Scientist: A tyrosine flanked by two acidic residues marks this site on an alpha-beta hydrolase superfamily lysophospholipase from Aquimarina.

The target sequence is: MEHREFSMTHTGYKLYGEYWLPKGCKAMLLLVHGMGEHLGRYKEFLIPEFLAKHIGVVAFDNFGHGKSGGKRGYCPGYAALMEVIEAALKKTQTLANDLPVFFYGHSMGGNLVLNYILRNQPIIKGAVVSSPLLQLSFQPARWKLVMGKIIKQVLPSLTLSSGLDARAISRLPEEVEKYETDPMVHDKVSPSLLLPVLEAGQWALAHANQLQVPVLLVHGTGDQITDYESTLKFAKEATNAEVMLFDKGYHELHNDMERERLLISVVEWIEKLIRD

The starting minibinder is: MYVLTRRDIERLLELLEADKNGDPAAIEAIRADPRNAQAYEEFERRRRQDAARARGELPHFLFGQ

This is the structural model for those sequences.
Amino acid sequence: MEHREFSMTHTGYKLYGEYWLPKGCKAMLLLVHGMGEHLGRYKEFLIPEFLAKHIGVVAFDNFGHGKSGGKRGYCPGYAALMEVIEAALKKTQTLANDLPVFFYGHSMGGNLVLNYILRNQPIIKGAVVSSPLLQLSFQPARWKLVMGKIIKQVLPSLTLSSGLDARAISRLPEEVEKYETDPMVHDKVSPSLLLPVLEAGQWALAHANQLQVPVLLVHGTGDQITDYESTLKFAKEATNAEVMLFDKGYHELHNDMERERLLISVVEWIEKLIRD
Amino acid sequence: MYVLTRRDIERLLELLEADKNGDPAAIEAIRADPRNAQAYEEFERRRRQDAARARGELPHFLFGQ
Repeated sequence: MEHREFSMTHTGYKLYGEYWLPKGCKAMLLLVHGMGEHLGRYKEFLIPEFLAKHIGVVAFDNFGHGKSGGKRGYCPGYAALMEVIEAALKKTQTLANDLPVFFYGHSMGGNLVLNYILRNQPIIKGAVVSSPLLQLSFQPARWKLVMGKIIKQVLPSLTLSSGLDARAISRLPEEVEKYETDPMVHDKVSPSLLLPVLEAGQWALAHANQLQVPVLLVHGTGDQITDYESTLKFAKEATNAEVMLFDKGYHELHNDMERERLLISVVEWIEKLIRD
Repeated sequence: MYVLTRRDIERLLELLEADKNGDPAAIEAIRADPRNAQAYEEFERRRRQDAARARGELPHFLFGQ
């Protein structure tokens, strides 16, 4: 098996990545992590399990995350987020050669993956989208949205604590503790990052009927961070989308009580598409 | 884990909208058809969750403040 670190440079920011190529590789998967986390959080379960199924993985740390450059919770813009995904996809396609390529996006990463697919119509086999940030589980007060727009104009690099209760990520206390004690996990968010991501979530919902590649949407019904109703709204308009709900599952299904069931279902879905 | 059919997705979204609008007749019309059992079961789970959140019993994400 080949395992290598790599970097991508975008607008002066150095972004950290890793890839894994197993023996007998039958597909490549580009993993896009969520807000406040990093690719390293996928190395204990999800990445090793994909490798055991002969699925190669490419992953990177986004702007302001993990080992990548930039202020925590800030990015230079939504266009930059899309351009980095495109660069990572080109690397993934080069490593894959003629093998099928999939996305796997979680939370903010799910938002980015859906938007990238809808905006660029890439040549890929499909995407798995976990707990996508299309709508929050609650509606912010209107005056907060107005203040955020003002802050974005005047102090674009300002960051605030998200106020995330880490217990919302998983029903497993050990996973919550790992999250809380991880020095590369942060809860910083800027209006310059959050507001464009929320706007893009609404845009993706409005354009869901333009989805041209298969998408598997997975969401926990106990998710108090991202709203599974928005996942249903997306799927209602996207005839190429399938939905699997995990009863009482929390935000990070891959770190929750049914993570083995999640893996089996995701791999079976990928393998079905490989045979098509 | 369970896979929702497109019919289940449509019924569940209709149930959620009817509940937001305070339309119990629309909810009962969907409940009365046994083909909607999976959608209705999920609607009831969501209703219980929303009640618990309203009592401050569930963790949640708050932006900014």

How are its variants compared?

Colleague: Each round is set against the parent, the best design so far. Structures and outcomes alike are computed predictions, with nothing measured at the bench. Positions up to 65 in our discussion are the binder's, and higher numbers are the target's.

Scientist: What comes of valine 3 to phenylalanine with glutamate 10 to aspartate?

Colleague: Predicted binding is essentially unchanged, so the parent stays. In the opening loop, Phe3 keeps valine's contact with Met244 and adds Leu216 and Glu242. In helix 1, Asp10 forms a salt bridge with Lys236, which glutamate only rests against. Extra contacts need not mean a better design.

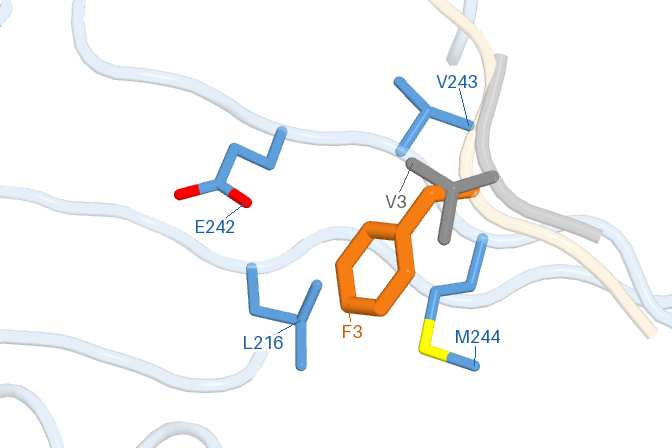
Valine 3 to phenylalanine, with the old side chain gray, the new one orange, and target Leu216, Glu242 and Met244 blue. The close-ups each come from a single predicted structure, whose polar contacts are dashed; only those that persist from model to model count as bonds in the text.

Scientist: And arginine 53 to tryptophan with phenylalanine 61 to alanine?

Colleague: That ranks about the same. In helix 3, Trp53 lies against Gln224 instead of hydrogen bonding to it. In the tail, Ala61 keeps Ile225 but gives up Phe138, Ser162 and Leu164, so either the ring contributes little or tryptophan compensates.

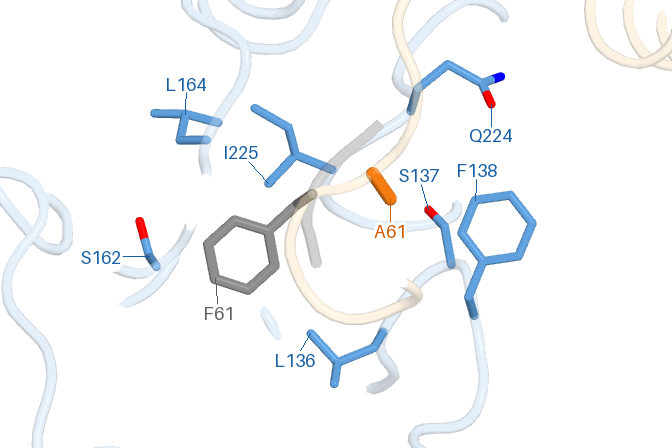
Phenylalanine 61 to alanine, near target Phe138, Leu164 and Ile225.

Scientist: Suppose arginine 53 to tryptophan comes with phenylalanine 61 to proline and phenylalanine 63 to leucine.

Colleague: The modelled interaction holds steady. Trp53 keeps the Gln224 hydrogen bond. The tail loses nonpolar contacts, including Leu164, Val189 and Leu194, while Pro61 and Leu63 bond backbone to backbone with Asp165 and Gly163, possibly an even trade.

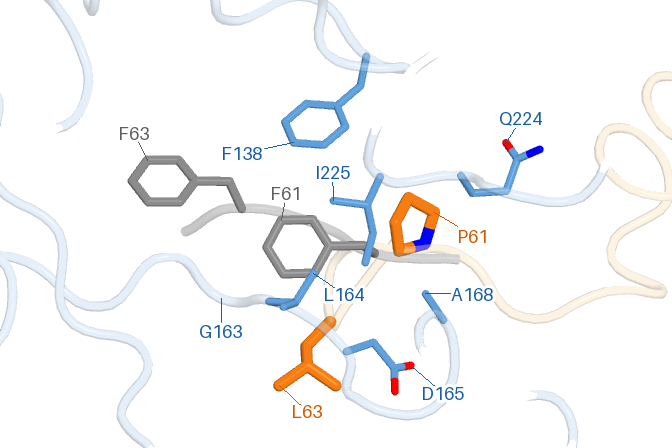
Phenylalanine 61 to proline and phenylalanine 63 to leucine near target Gly163 and Asp165, with the old binder overlaid on the new pose.

Scientist: What about leucine 12 to valine, lysine 20 to asparagine and arginine 46 to valine?

Colleague: Predicted binding is reduced. The shorter Val12 hardly reaches Leu232, and Asn20 loses the salt bridge to Glu229. Val46 still meets Tyr228 but cannot pair with Asp227 or Glu229. Any of these losses could be responsible.

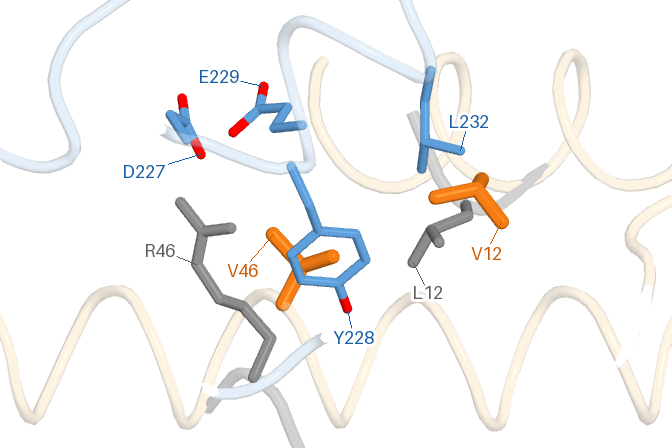
Arginine 46 to valine and leucine 12 to valine, with target Asp227, Tyr228, Glu229 and Leu232.

Scientist: How about arginine 6 to glutamine, arginine 46 to isoleucine and phenylalanine 61 to glycine?

Colleague: The modelled interface deteriorates sharply. Arg6 hydrogen bonds to the backbone of Ala235, Lys236 and Ala238, where a target helix ends, and glutamine keeps only Ala235. Ile46 drops arginine's salt bridges, while Gly61 swaps ring packing for a backbone bond to Gln224. Arginine suits the exposed carbonyls at a helix end, making its loss a plausible, though not isolated, cause.

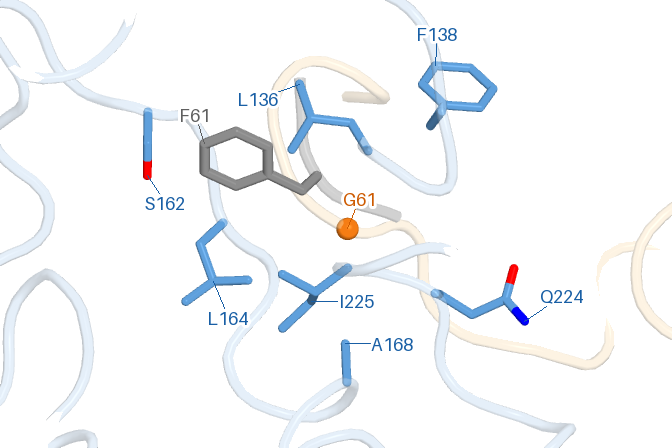
Phenylalanine 61 to glycine, near target Phe138, Leu164 and Gln224.

Scientist: Take lysine 20 to arginine, arginine 46 to isoleucine and phenylalanine 63 to lysine.

Colleague: Predicted binding is improved, and this becomes the parent. Arg20 keeps the Glu229 salt bridge without lysine's closeness to the positive Lys233. Ile46 trades salt bridges for a seat against Thr221 as well as Tyr228. Lys63 leaves Val189 and Leu194 and finds no lasting partner. The binder also shifts, so credit is hard to assign.

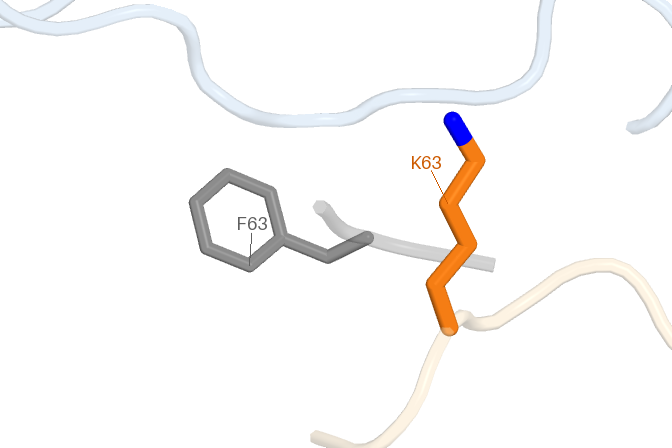
Phenylalanine 63 to lysine, with the old binder overlaid on the new pose and no target residue near enough to draw.

Scientist: What of tyrosine 2 to isoleucine, valine 3 to threonine and isoleucine 9 to glutamate?

Colleague: That ranks far worse, and the binder cannot be placed reliably. In the parent, Tyr2 grazes the target, Val3 meets Glu242 and Met244, and Ile9 nestles among Leu232, Lys236 and Val243. Putting a charge in that largely nonpolar spot is probably costly, although the loop mutations may contribute.

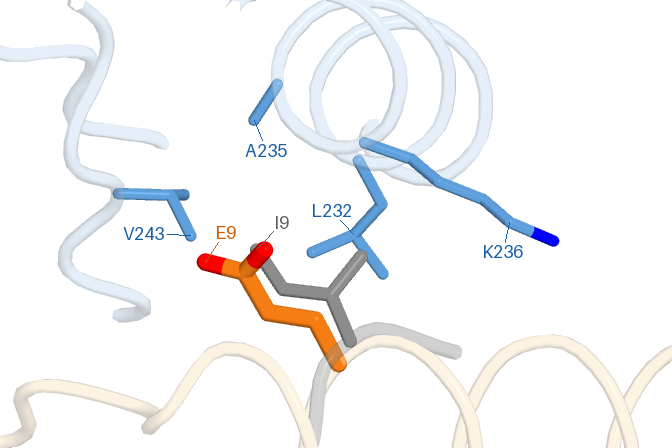
Isoleucine 9 to glutamate, with target Leu232, Lys236 and Val243.

Scientist: And arginine 53 to tryptophan, phenylalanine 61 to proline and glutamine 65 to leucine?

Colleague: Together they are expected to hurt badly. Trp53 stays on Gln224 and adds Gly222. In this parent Phe61 lies against Arg167, Ala168 and Tyr250, which proline gives up while gaining a backbone bond to Asp165. Leu65 loses Phe138, and Arg6 loses some backbone bonds, so no single cause stands out.

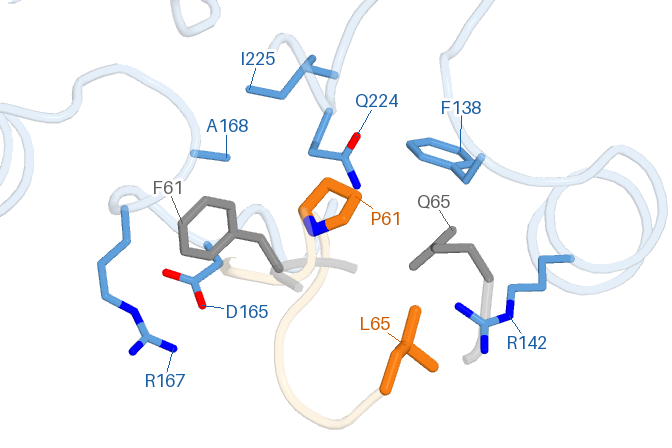
Phenylalanine 61 to proline and glutamine 65 to leucine, with target Phe138, Asp165 and Gln224.

Scientist: How does leucine 13 to methionine fare with arginine 20 to histidine?

Colleague: The modelled interaction gets weaker. Met13 keeps Leu232 and Lys236 but loses Lys233. Histidine, shorter and mostly neutral, loses the Glu229 salt bridge, which may be the larger cost.

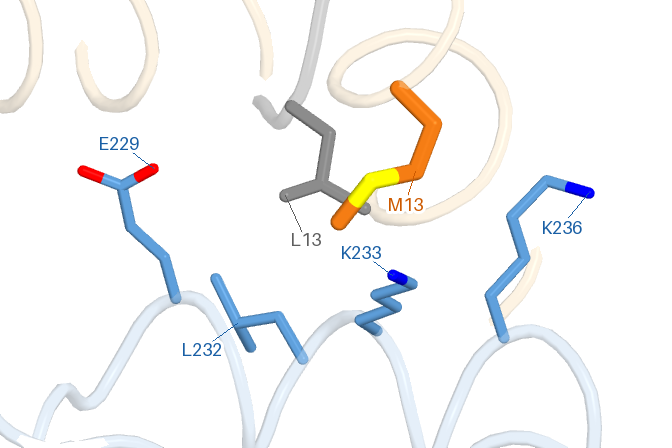
Leucine 13 to methionine, with target Leu232, Lys233 and Lys236.

Scientist: And leucine 16 to methionine alone?

Colleague: Predicted binding is about unchanged, and leucine stays. Both side chains rest on Glu229 from helix 1, and neither complements its charge.

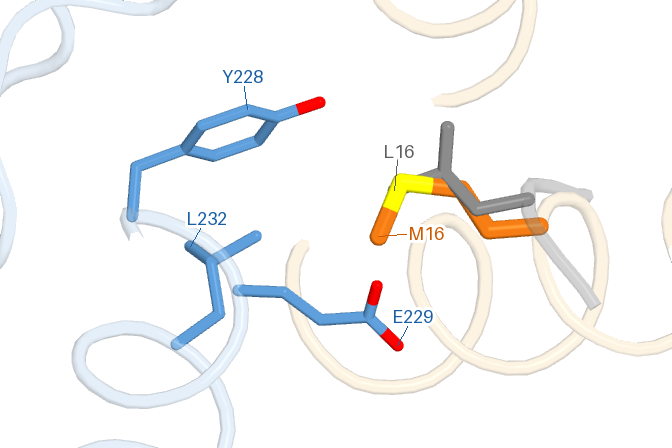
Leucine 16 to methionine, beside target Tyr228, Glu229 and Leu232.

Scientist: What follows from arginine 20 to alanine with proline 59 to lysine?

Colleague: The design ranks much worse, with no dependable placement on the target. Alanine cannot make the parent's salt bridge to Glu229. Replacing Pro59, whose backbone bonds to Gln224, may also loosen the tail.

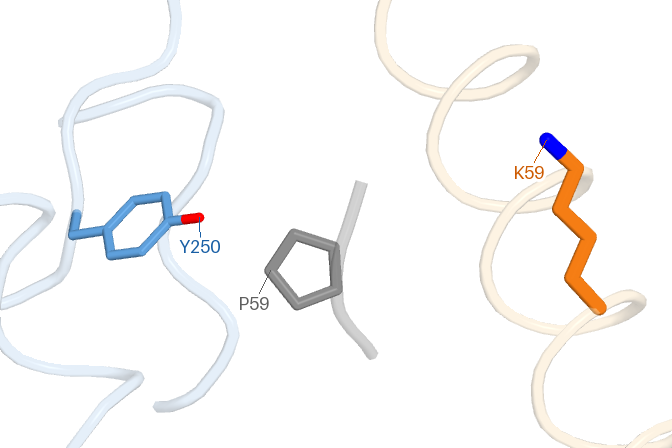
Proline 59 to lysine near target Tyr250, with the variant overlaid on the parent's pose.

Scientist: Consider isoleucine 46 to leucine with proline 59 to glycine.

Colleague: Predicted binding is greatly reduced. The local contacts don't explain it, since Leu46 still meets Thr221 and Tyr228, and Gly59 still bonds to Gln224. Glycine's flexibility could matter, as could Arg6 losing its bonds to Ala235 and Thr239.

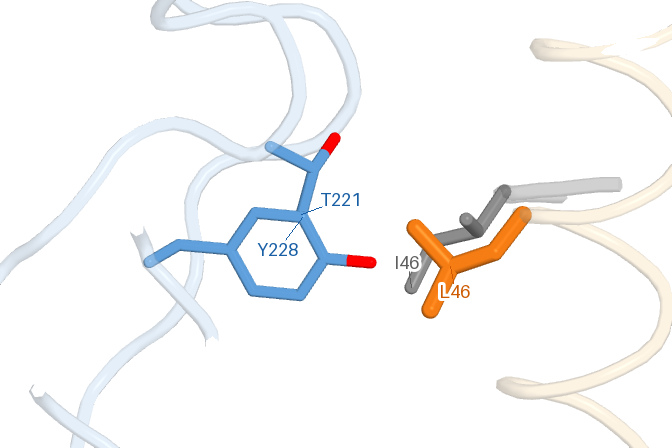
Isoleucine 46 to leucine, against target Thr221 and Tyr228.

Scientist: What about leucine 16 to arginine with arginine 45 to serine?

Colleague: The modelled interface improves, and both carry forward. Arg16 still lies on Glu229 but adds a salt bridge to it and a hydrogen bond to Tyr228, chemistry that leucine and methionine lack. In helix 3, Ser45 hydrogen bonds to Asp247, which arginine merely touches in the parent, and Gln49 bonds there too. Either mutation may account for the gain.

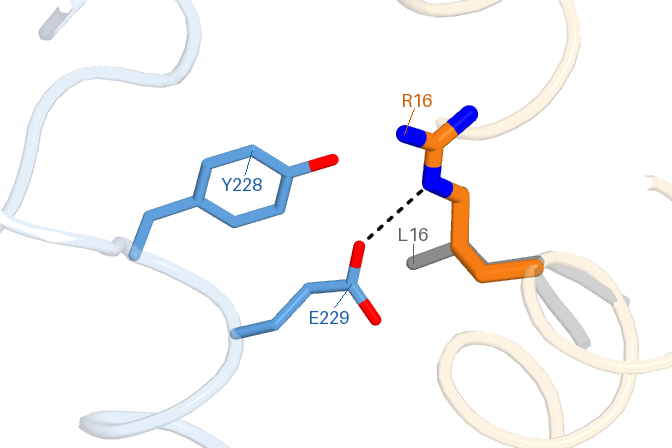
Leucine 16 to arginine, beside target Tyr228 and Glu229.

Scientist: And valine 3 to tyrosine, proline 59 to asparagine and phenylalanine 61 to serine?

Colleague: That set is expected to hurt. Tyr3 adds Leu216 and Glu242, but Asn59 moves its backbone bond from Gln224 to Arg167, and Ser61 keeps none of phenylalanine's contacts. Gln49 also loses hydrogen bonds. Again a round that removes Pro59 falls behind.

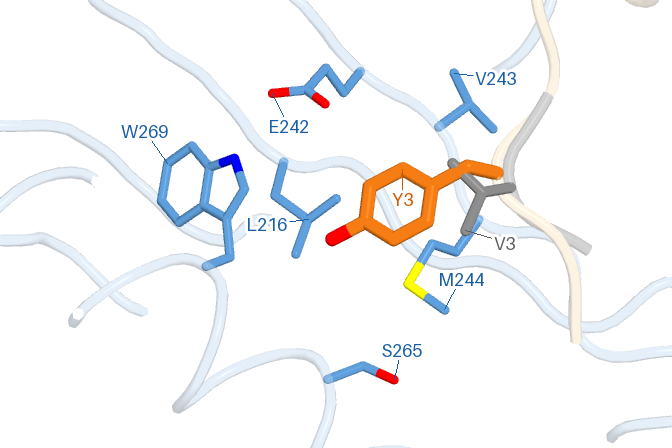
Valine 3 to tyrosine, with target Leu216, Glu242 and Met244.

Scientist: What does phenylalanine 61 to glycine do by itself?

Colleague: The modelled interaction gets stronger, giving a new parent. The ring's packing and the Gln224 bond give way to a backbone bond with Asp165, and Pro59 settles against Arg167. Glycine may let this parent's tail fit more closely. Proline makes that Asp165 bond in rounds with no gain, and glycine appears in a much poorer variant, so the accompanying residues seem to matter.

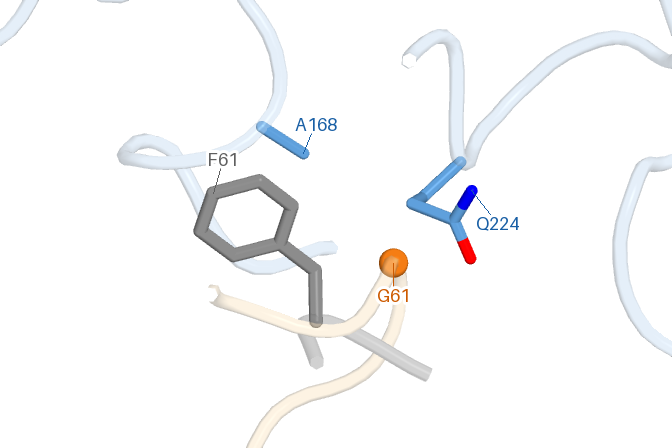
Phenylalanine 61 to glycine near target Ala168 and Gln224, with the old binder overlaid on the new pose.

Scientist: How about arginine 53 to serine with lysine 63 to phenylalanine?

Colleague: Predicted binding is sharply reduced. Ser53 loses arginine's hydrogen bond and packing with Gln224. Lys63 by now lies along Leu164 and Asp165 and bonds backbone to backbone with Gly163, whereas phenylalanine makes no consistent contact. Either loss could explain the drop.

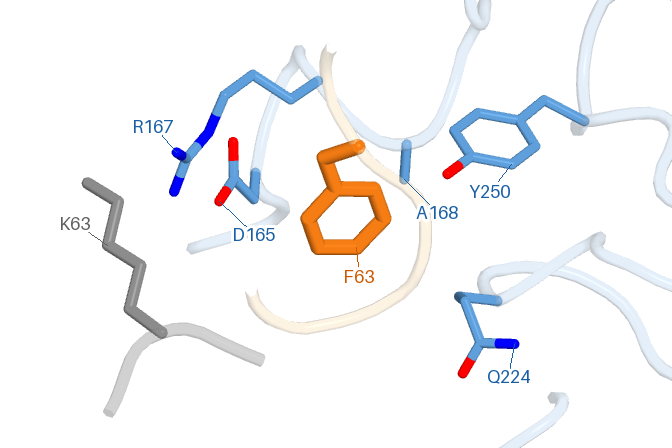
Lysine 63 to phenylalanine, with target Asp165, Arg167 and Gln224 and the old binder overlaid on the new pose.

Scientist: And leucine 4 to phenylalanine, glutamate 10 to aspartate and leucine 62 to isoleucine?

Colleague: It ranks about level, so the parent stands. Phe4 preserves the backbone bond to Val243 and the contact with Leu245. Asp10 again pairs with Lys236, and Ile62 keeps Phe138 while exchanging Leu164 for Gly163.

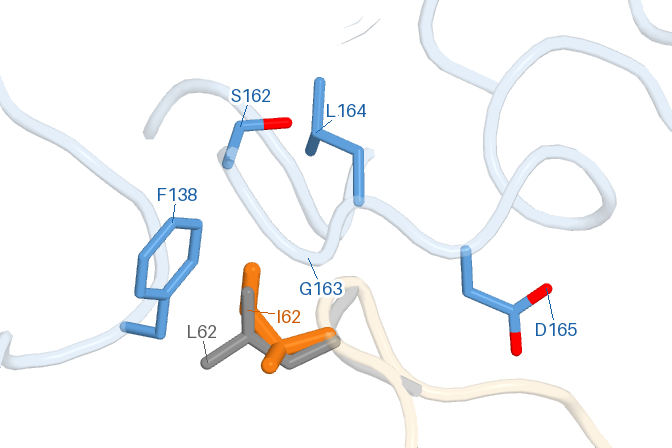
Leucine 62 to isoleucine, near target Phe138, Gly163 and Leu164.

Scientist: Which design is best overall?

Colleague: The one carrying Arg16, Arg20, Ser45, Ile46, Gly61 and Lys63. It ranks far better than the start, and its predicted interface is confident.

Its sequence is: MYVLTRRDIERLLELREADRNGDPAAIEAIRADPRNAQAYEEFESIRRQDAARARGELPHGLKGQ

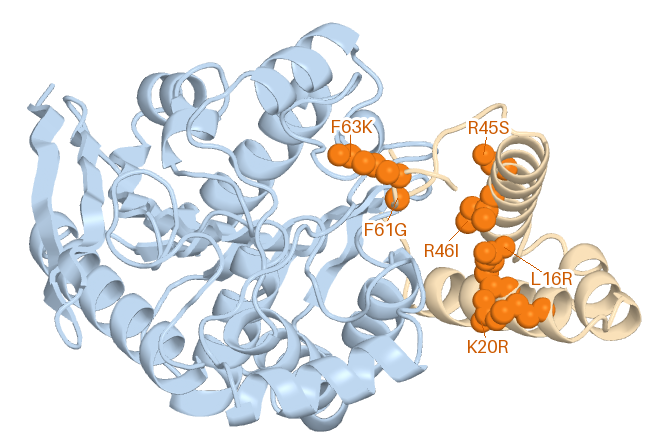
The final complex, with the target pale blue, the binder pale orange and side chains that differ from the start as orange spheres.

Scientist: So what does this target want from a binder?

Colleague: The predictions favor a first helix with arginines at 16 and 20 for Glu229, nonpolar side chains at 9, 12 and 13 around Leu232, and Arg6 reaching the backbone near Ala235. The opening loop pairs its backbone with Val243 and Leu245, and larger side chains there bring no evident gain.

On helix 3, they favor isoleucine at 46 against Thr221 and Tyr228, hydrogen bonding side chains at 45 and 49 for Asp247, and a residue at 53 long enough to reach Gln224. In the tail, they favor Pro59, a nonpolar residue at 62 for Phe138, and Gly61 and Lys63 bonding through the backbone to Asp165 and Gly163.

Most of these preferences are inferred from combined mutations. With that caution, the predictions argue against putting a charge at 9, shortening Arg6, removing the positive charge at 20 or replacing Pro59.